Scientist: A phenylalanine on a helix, at the very end of the chain, marks this site on a rhodanese domain-containing protein from Bacillota. The binder is a nanobody, numbered sequentially rather than by an antibody scheme.

Target: MNTISIYELKKISSPIIIDIRDNYSYSISHVKNAINIPYYNLLNNYSHYLNKNKRYYLYCEEGKQSLEISKRLNAFGYDTLSITGGFISFK

Starting design: QVQLVESGGGVVQPGRSLRLSCAASGSISSFDAIGWYRQAPGKQRELVASIIIRSGSTNYADSVKGRFTISRDNSKNTMYLQMNSLKPEDTAVYYCYADIVVGPDDPLPLTRTYWGQGTQVTVSS

Predicted complex (target, then binder):
Amino acid sequence: MNTISIYELKKISSPIIIDIRDNYSYSISHVKNAINIPYYNLLNNYSHYLNKNKRYYLYCEEGKQSLEISKRLNAFGYDTLSITGGFISFK
Amino acid sequence: QVQLVESGGGVVQPGRSLRLSCAASGSISSFDAIGWYRQAPGKQRELVASIIIRSGSTNYADSVKGRFTISRDNSKNTMYLQMNSLKPEDTAVYYCYADIVVGPDDPLPLTRTYWGQGTQVTVSS
């Protein structure tokens, strides 16, 4: 299972949320305390950003790109979940 | 809505100083964060300096640490960026910004960012 709904996410204490959208989108509006690691930076340098001992919740604009990268990262032994529906669903 | 107006930009020689100001239309003590971004030609905006209002914590880009100082004057609803020892690589349009939390009762609230119009800083010999 590589996804979590916003409803379920809201029940988690102090989740580590990663916004994988570009810097511009993040700079306009983002989930409070989300860390911006644009998709290509994360894809190319994930071991620089992520710790295998922590769980990360990823979102993109609509949920497709974050699901794709979450599956790839988990295949490498990371613990990630894609937020269903992406940033649009938080509005 | 929040309006932000920057001033203090200009052309200076390397090694010189500038002080940028940003006047806000609302009380800056009520914001969640304030600060400065910059954008050089052909590059994306990058964070320069910020203040988390509640804690007073400041943050600086590595490239400006020890040279730039962010500050505020709540009574004037104005924030400042003191830029010392300026280098040609500091040439950019500087934008002040303010973050406001939307839906503060939500467990996962959104942050909305308001931007100024920008002020040009050019460092050249």

Colleague: That is the target's Phe90, which the nanobody meets with its CDR3 loop. Every structure and binding outcome here is computed, not measured.

Scientist: In the binder's CDR1, Ser30 has no lasting contact and Asp32 grazes target Lys32. Serine 30 to asparagine with aspartate 32 to leucine: good idea or bad?

Colleague: Bad idea; predicted binding drops, and the pose is uncertain. Such sparse contacts don't explain it.

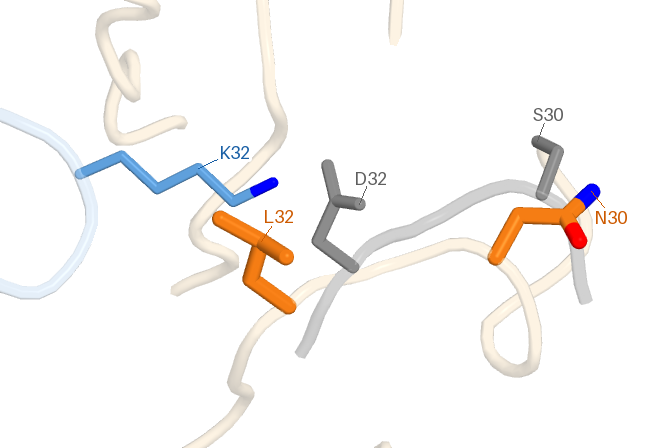
Aspartate 32 to leucine and serine 30 to asparagine near target Lys32, with old side chains gray, new ones orange and target residues blue. These views use one predicted model apiece and draw its polar contacts as dashes; the description keeps to bonds found in a majority of the models.

Scientist: Leu110 rests on target Val31, Phe87 and Phe90, while Thr111 lies against target His30 and hydrogen-bonds through its backbone to Ser29 and His30. Is binding impaired by leucine 110 to alanine with threonine 111 to valine?

Colleague: Yes, predicted binding is impaired, with no reliable placement. Alanine may be too short for that hydrophobic patch, though either substitution could contribute.

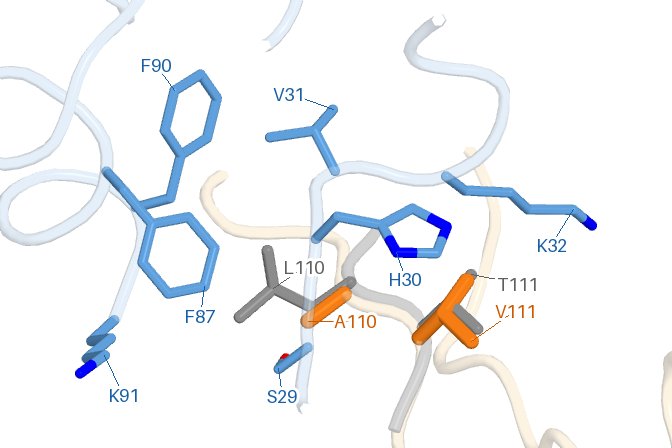
Threonine 111 to valine and leucine 110 to alanine, overlaid on the earlier pose near target His30, Phe87 and Phe90.

Scientist: Pro107 leans on target Lys10. Is it true that proline 107 to aspartate, with leucine 110 to alanine on the hydrophobic patch, binds more poorly than the running best?

Colleague: Yes, as predicted, and the pose is doubtful. Both alanine variants lose, which suggests position 110 needs bulk without proving it.

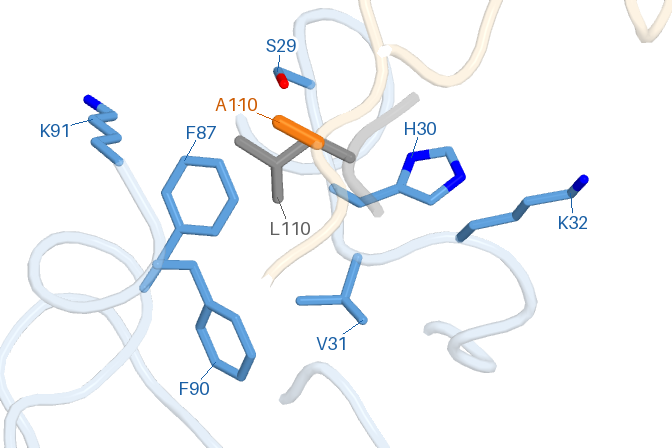
Leucine 110 to alanine, overlaid on the earlier pose near target Val31, Phe87 and Phe90.

Scientist: What about proline 107 to glutamate alone, beside target Lys10? Good idea?

Colleague: Bad idea; computed affinity falls, and no clear pose emerges. An acid near a lysine is evidently not enough, and proline's rigidity may help this version of the loop.

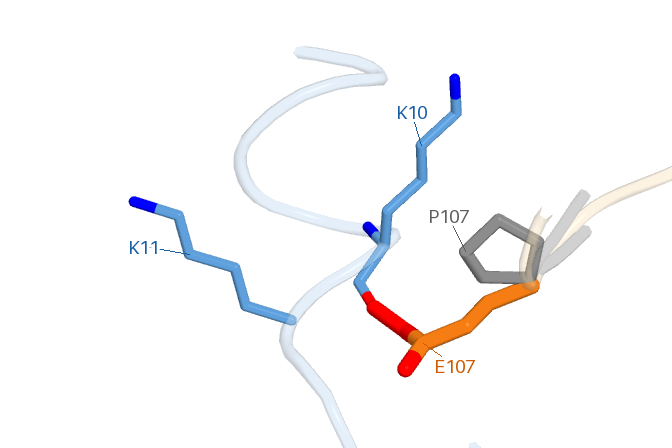
Proline 107 to glutamate near target Lys10 and Lys11.

Scientist: Leu108 nestles against target Leu9, Lys10 and Phe90; Arg112 only brushes target Ile28 and Ser29. Does leucine 108 to isoleucine with arginine 112 to isoleucine impair binding?

Colleague: It does in the prediction, leaving the placement unresolved. Branching next to the backbone might fit poorly at 108, but the substitutions can't be separated.

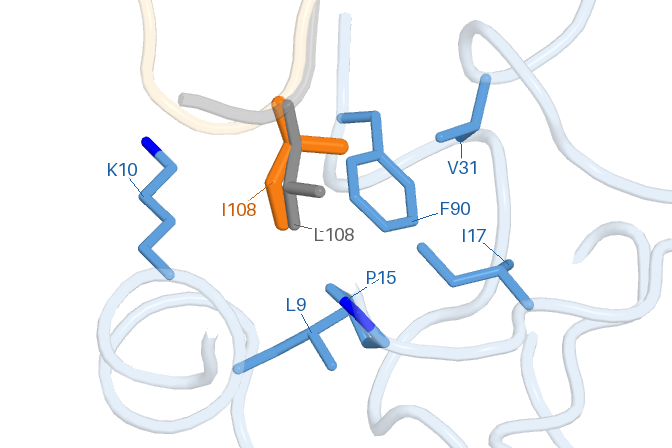
Leucine 108 to isoleucine near target Leu9, Lys10 and Phe90.

Scientist: Val101 sits against target Lys32. Does the valine 101 to threonine variant bind more poorly than the running best?

Colleague: Yes, it is expected to, and its pose is unreliable. The shapes are similar, so perhaps a hydroxyl suits lysine's carbon chain less than a methyl does.

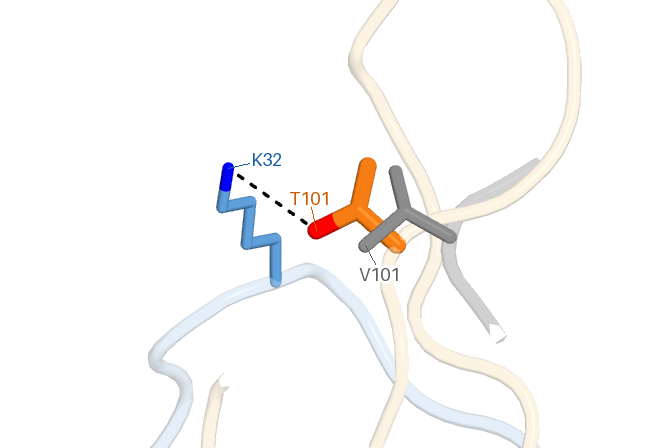
Valine 101 to threonine near target Lys32.

Scientist: Asp106 forms a salt bridge with target Lys10. Pro109 touches target Lys32, and their backbones hydrogen-bond. Aspartate 106 to valine with proline 109 to isoleucine: good or bad?

Colleague: Bad; modelled binding drops, without a trustworthy pose. Losing the charge pair or the ring that restrains the backbone could be responsible.

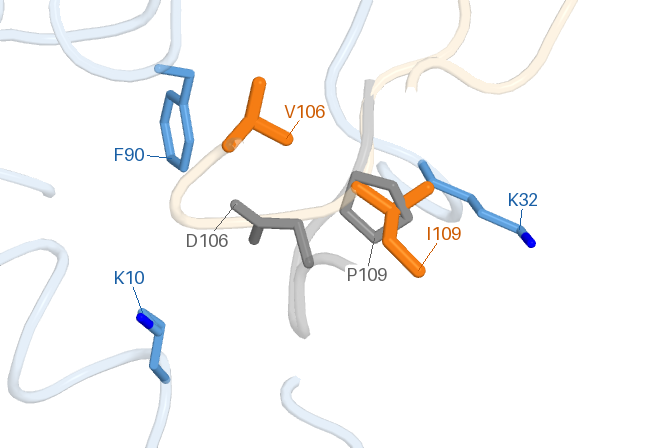
Proline 109 to isoleucine and aspartate 106 to valine near target Lys10 and Lys32.

Scientist: Is binding impaired by proline 107 to valine, at target Lys10, with leucine 110 to tyrosine, at the target's phenylalanines?

Colleague: Yes, predicted binding suffers and the docking is uncertain. Tyrosine may crowd the patch, though the proline is gone too.

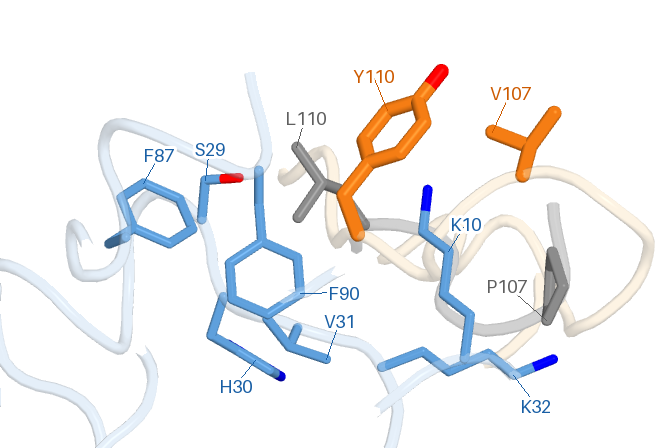
Leucine 110 to tyrosine and proline 107 to valine, overlaid on the earlier pose near target Lys10, Phe87 and Phe90.

Scientist: Take proline 107 to glutamate, at target Lys10, with leucine 108 to phenylalanine, at target Leu9 and Phe90. Is that weaker than the running best?

Colleague: Yes, computed binding is weaker, with no settled pose. The glutamate loses alone, so all we learn is that phenylalanine doesn't rescue it.

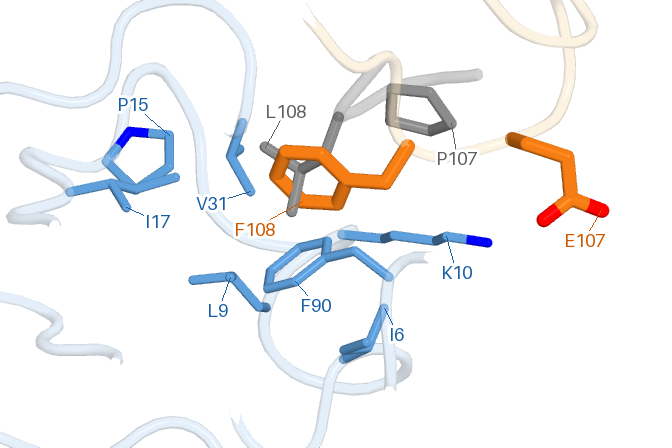
Leucine 108 to phenylalanine and proline 107 to glutamate near target Leu9, Lys10 and Phe90.

Scientist: Leucine 110 to glutamine, on the hydrophobic patch, with threonine 111 to histidine, against target His30: good idea?

Colleague: Bad idea; predicted affinity declines, and the arrangement is unclear. Burying an amide among phenylalanines is probably costly, and histidine may be too large.

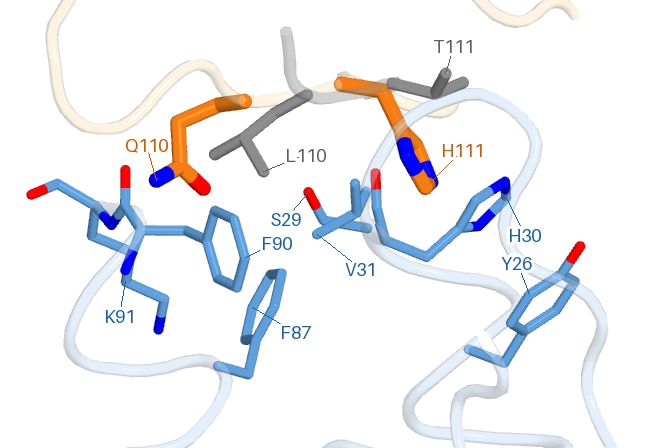
Threonine 111 to histidine and leucine 110 to glutamine, overlaid on the earlier pose near target His30, Phe87 and Phe90.

Scientist: Is binding impaired by proline 107 to glutamate, at target Lys10, with leucine 110 to isoleucine, at target Val31, Phe87 and Phe90?

Colleague: Not at all; predicted binding is enhanced, and this becomes the running best. Glu107 lies along target Lys10 and takes over the salt bridge from Asp106. Ile110 keeps leucine's partners and adds target His30. Since glutamate alone loses, isoleucine makes the difference, probably by fitting the patch better while favoring an extended backbone.

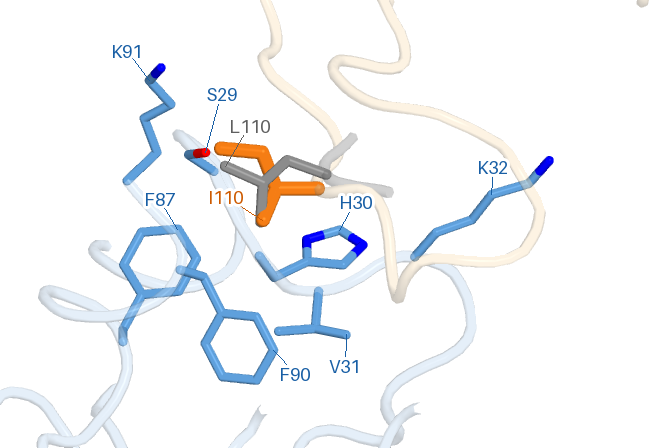
Leucine 110 to isoleucine near target His30, Val31, Phe87 and Phe90.

Scientist: Val101 and Pro109 both contact target Lys32. Does valine 101 to tyrosine with proline 109 to aspartate bind more poorly than the new running best?

Colleague: Yes, far more poorly in the prediction, and no dependable pose results. Extra bulk or a looser backbone may outweigh any attraction between aspartate and lysine.

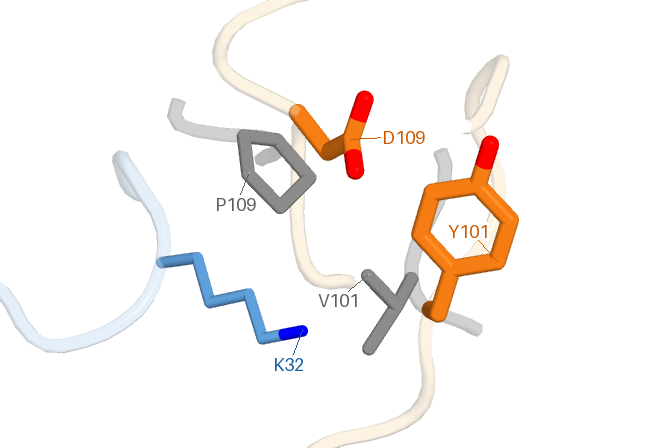
Proline 109 to aspartate and valine 101 to tyrosine near target Lys32.

Scientist: Leu108 meets target Leu9, Lys10 and Phe90, and Arg112 skims target Ile28 and Ser29. Leucine 108 to glycine with arginine 112 to valine: good or bad?

Colleague: Bad; expected binding drops sharply, and the placement is in doubt. Glycine likely leaves a gap and slackens the loop, though arginine's loss could matter too.

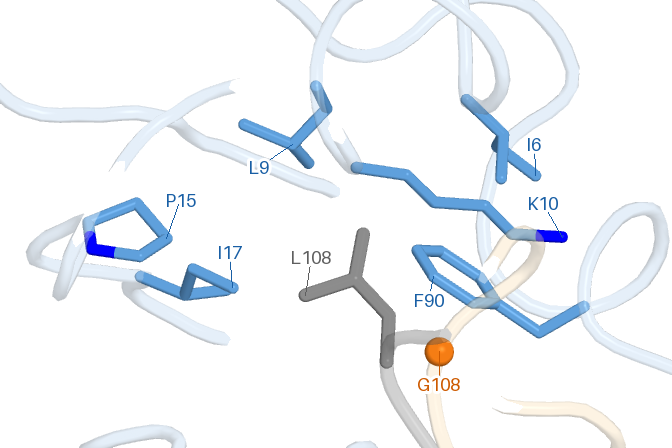
Leucine 108 to glycine, overlaid on the earlier pose near target Leu9, Lys10 and Phe90.

Scientist: Thr111 still rests on target His30, with backbone bonds to Ser29 and His30. Does threonine 111 to valine alone impair binding?

Colleague: Not at all; predicted binding is greatly enhanced, giving a new running best. Val111 retains those contacts and also reaches target Lys32, although Glu107 loses its salt bridge. A methyl in place of the hydroxyl probably packs better between histidine's ring and lysine's carbons. That suggests the alanine was at fault in the earlier pairing.

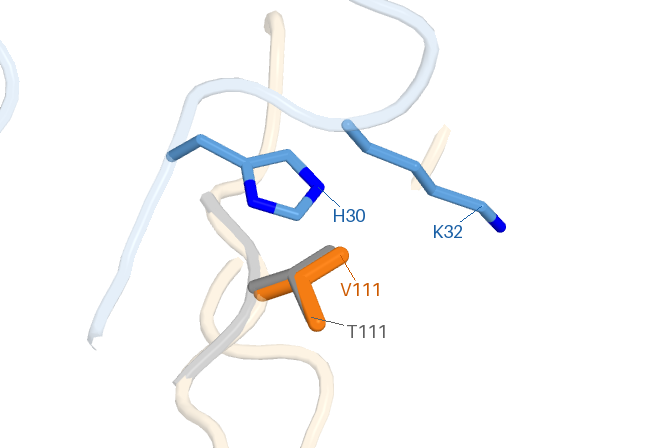
Threonine 111 to valine near target His30 and Lys32.

Scientist: Val111 contacts target Ser29, His30 and Lys32, and Thr113 pairs its backbone with target Ile28. Is valine 111 to asparagine with threonine 113 to serine weaker than the running best?

Colleague: Yes, much weaker as modelled, with an uncertain pose. Both substitutions remove branching that favors an extended strand, which may undermine the backbone pairing.

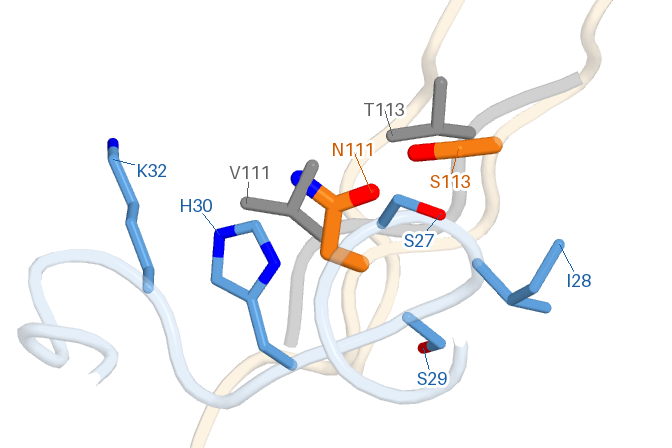
Valine 111 to asparagine and threonine 113 to serine, overlaid on the earlier pose near target Ile28, His30 and Lys32.

Scientist: Val101 now only grazes target Lys32. Valine 101 to threonine in this setting: good idea?

Colleague: Bad idea; predicted binding falls. Thr101 grazes the lysine too, so the contacts don't explain it. Valine might be supporting the loop itself.

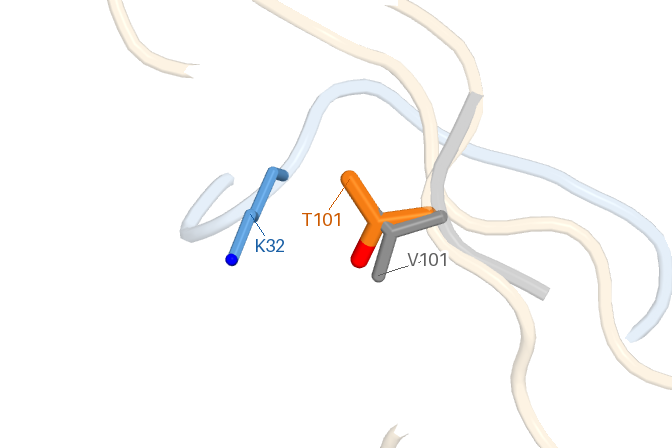
Valine 101 to threonine beside target Lys32.

Scientist: Asp99 has no consistent target contact, and Glu107 lies on target Lys10. Is binding impaired by aspartate 99 to glutamate with glutamate 107 to isoleucine?

Colleague: No, computed binding is enhanced, and both carry into the running best. Glu99 stays clear of the target, while Ile107 settles against target Ile6, Tyr7 and Phe90. Asp106 gains target Tyr7, Ile110 renews contact with Phe90, and Leu108 trades Phe90 for Val31. A salt bridge from binder Asp105 to target Lys32 disappears. Wider hydrophobic coverage is the likely reason, though neither substitution is tested alone.

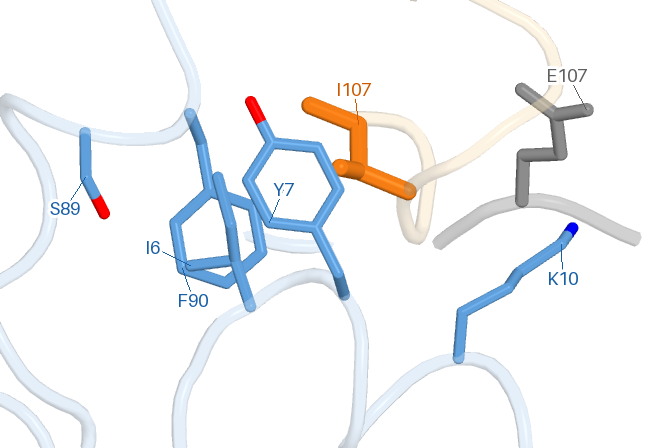
Glutamate 107 to isoleucine near target Ile6, Tyr7 and Phe90.

Scientist: Val101 is back against target Lys32, and Ile107 covers target Ile6, Tyr7 and Phe90. Does valine 101 to threonine with isoleucine 107 to glutamate bind more poorly than the running best?

Colleague: Yes, far more poorly by prediction. Thr101 hardly reaches the lysine, and Glu107 returns to target Lys10. Asp106 leaves target Tyr7, and Leu108 shifts from Val31 back to Phe90. Uncovering the hydrophobic surface probably hurts, but threonine also loses on its own.

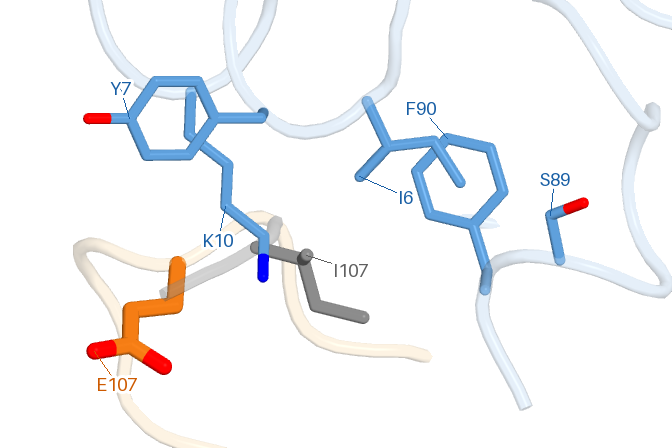
Isoleucine 107 to glutamate near target Ile6, Tyr7, Lys10 and Phe90.

Scientist: Which design is best overall?

Colleague: The one carrying Glu99, Ile107, Ile110 and Val111. Its modelled interface is confident, and it is predicted to bind far better than the start.

Final design: QVQLVESGGGVVQPGRSLRLSCAASGSISSFDAIGWYRQAPGKQRELVASIIIRSGSTNYADSVKGRFTISRDNSKNTMYLQMNSLKPEDTAVYYCYAEIVVGPDDILPIVRTYWGQGTQVTVSS

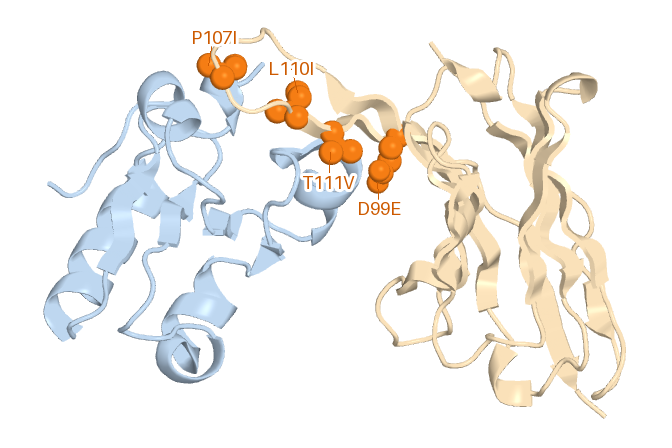
The final complex, with the target pale blue, the binder pale orange and side chains that differ from the start as orange spheres.

Scientist: So what does this target want from a binder?

Colleague: The predictions favor an extended CDR3 with aliphatic side chains. Binder Pro109, Val111 and Thr113 pair their backbones with target Lys32, His30 and Ile28, while framework Trp115 rests on target Ser27 and hydrogen-bonds to its backbone. Ile107 covers target Ile6, Tyr7 and Phe90; Leu108 meets Leu9, Lys10 and Val31; and Ile110 fills the patch at Val31, Phe87 and Phe90. Valine is favored over threonine at both 101 and 111.

They discourage tiny or aromatic replacements at 108 and 110, polar ones at 110 and 111, and removing Pro109, though that evidence comes from paired substitutions. Salt bridges to the target's lysines appear dispensable, since each predicted improvement gives one up.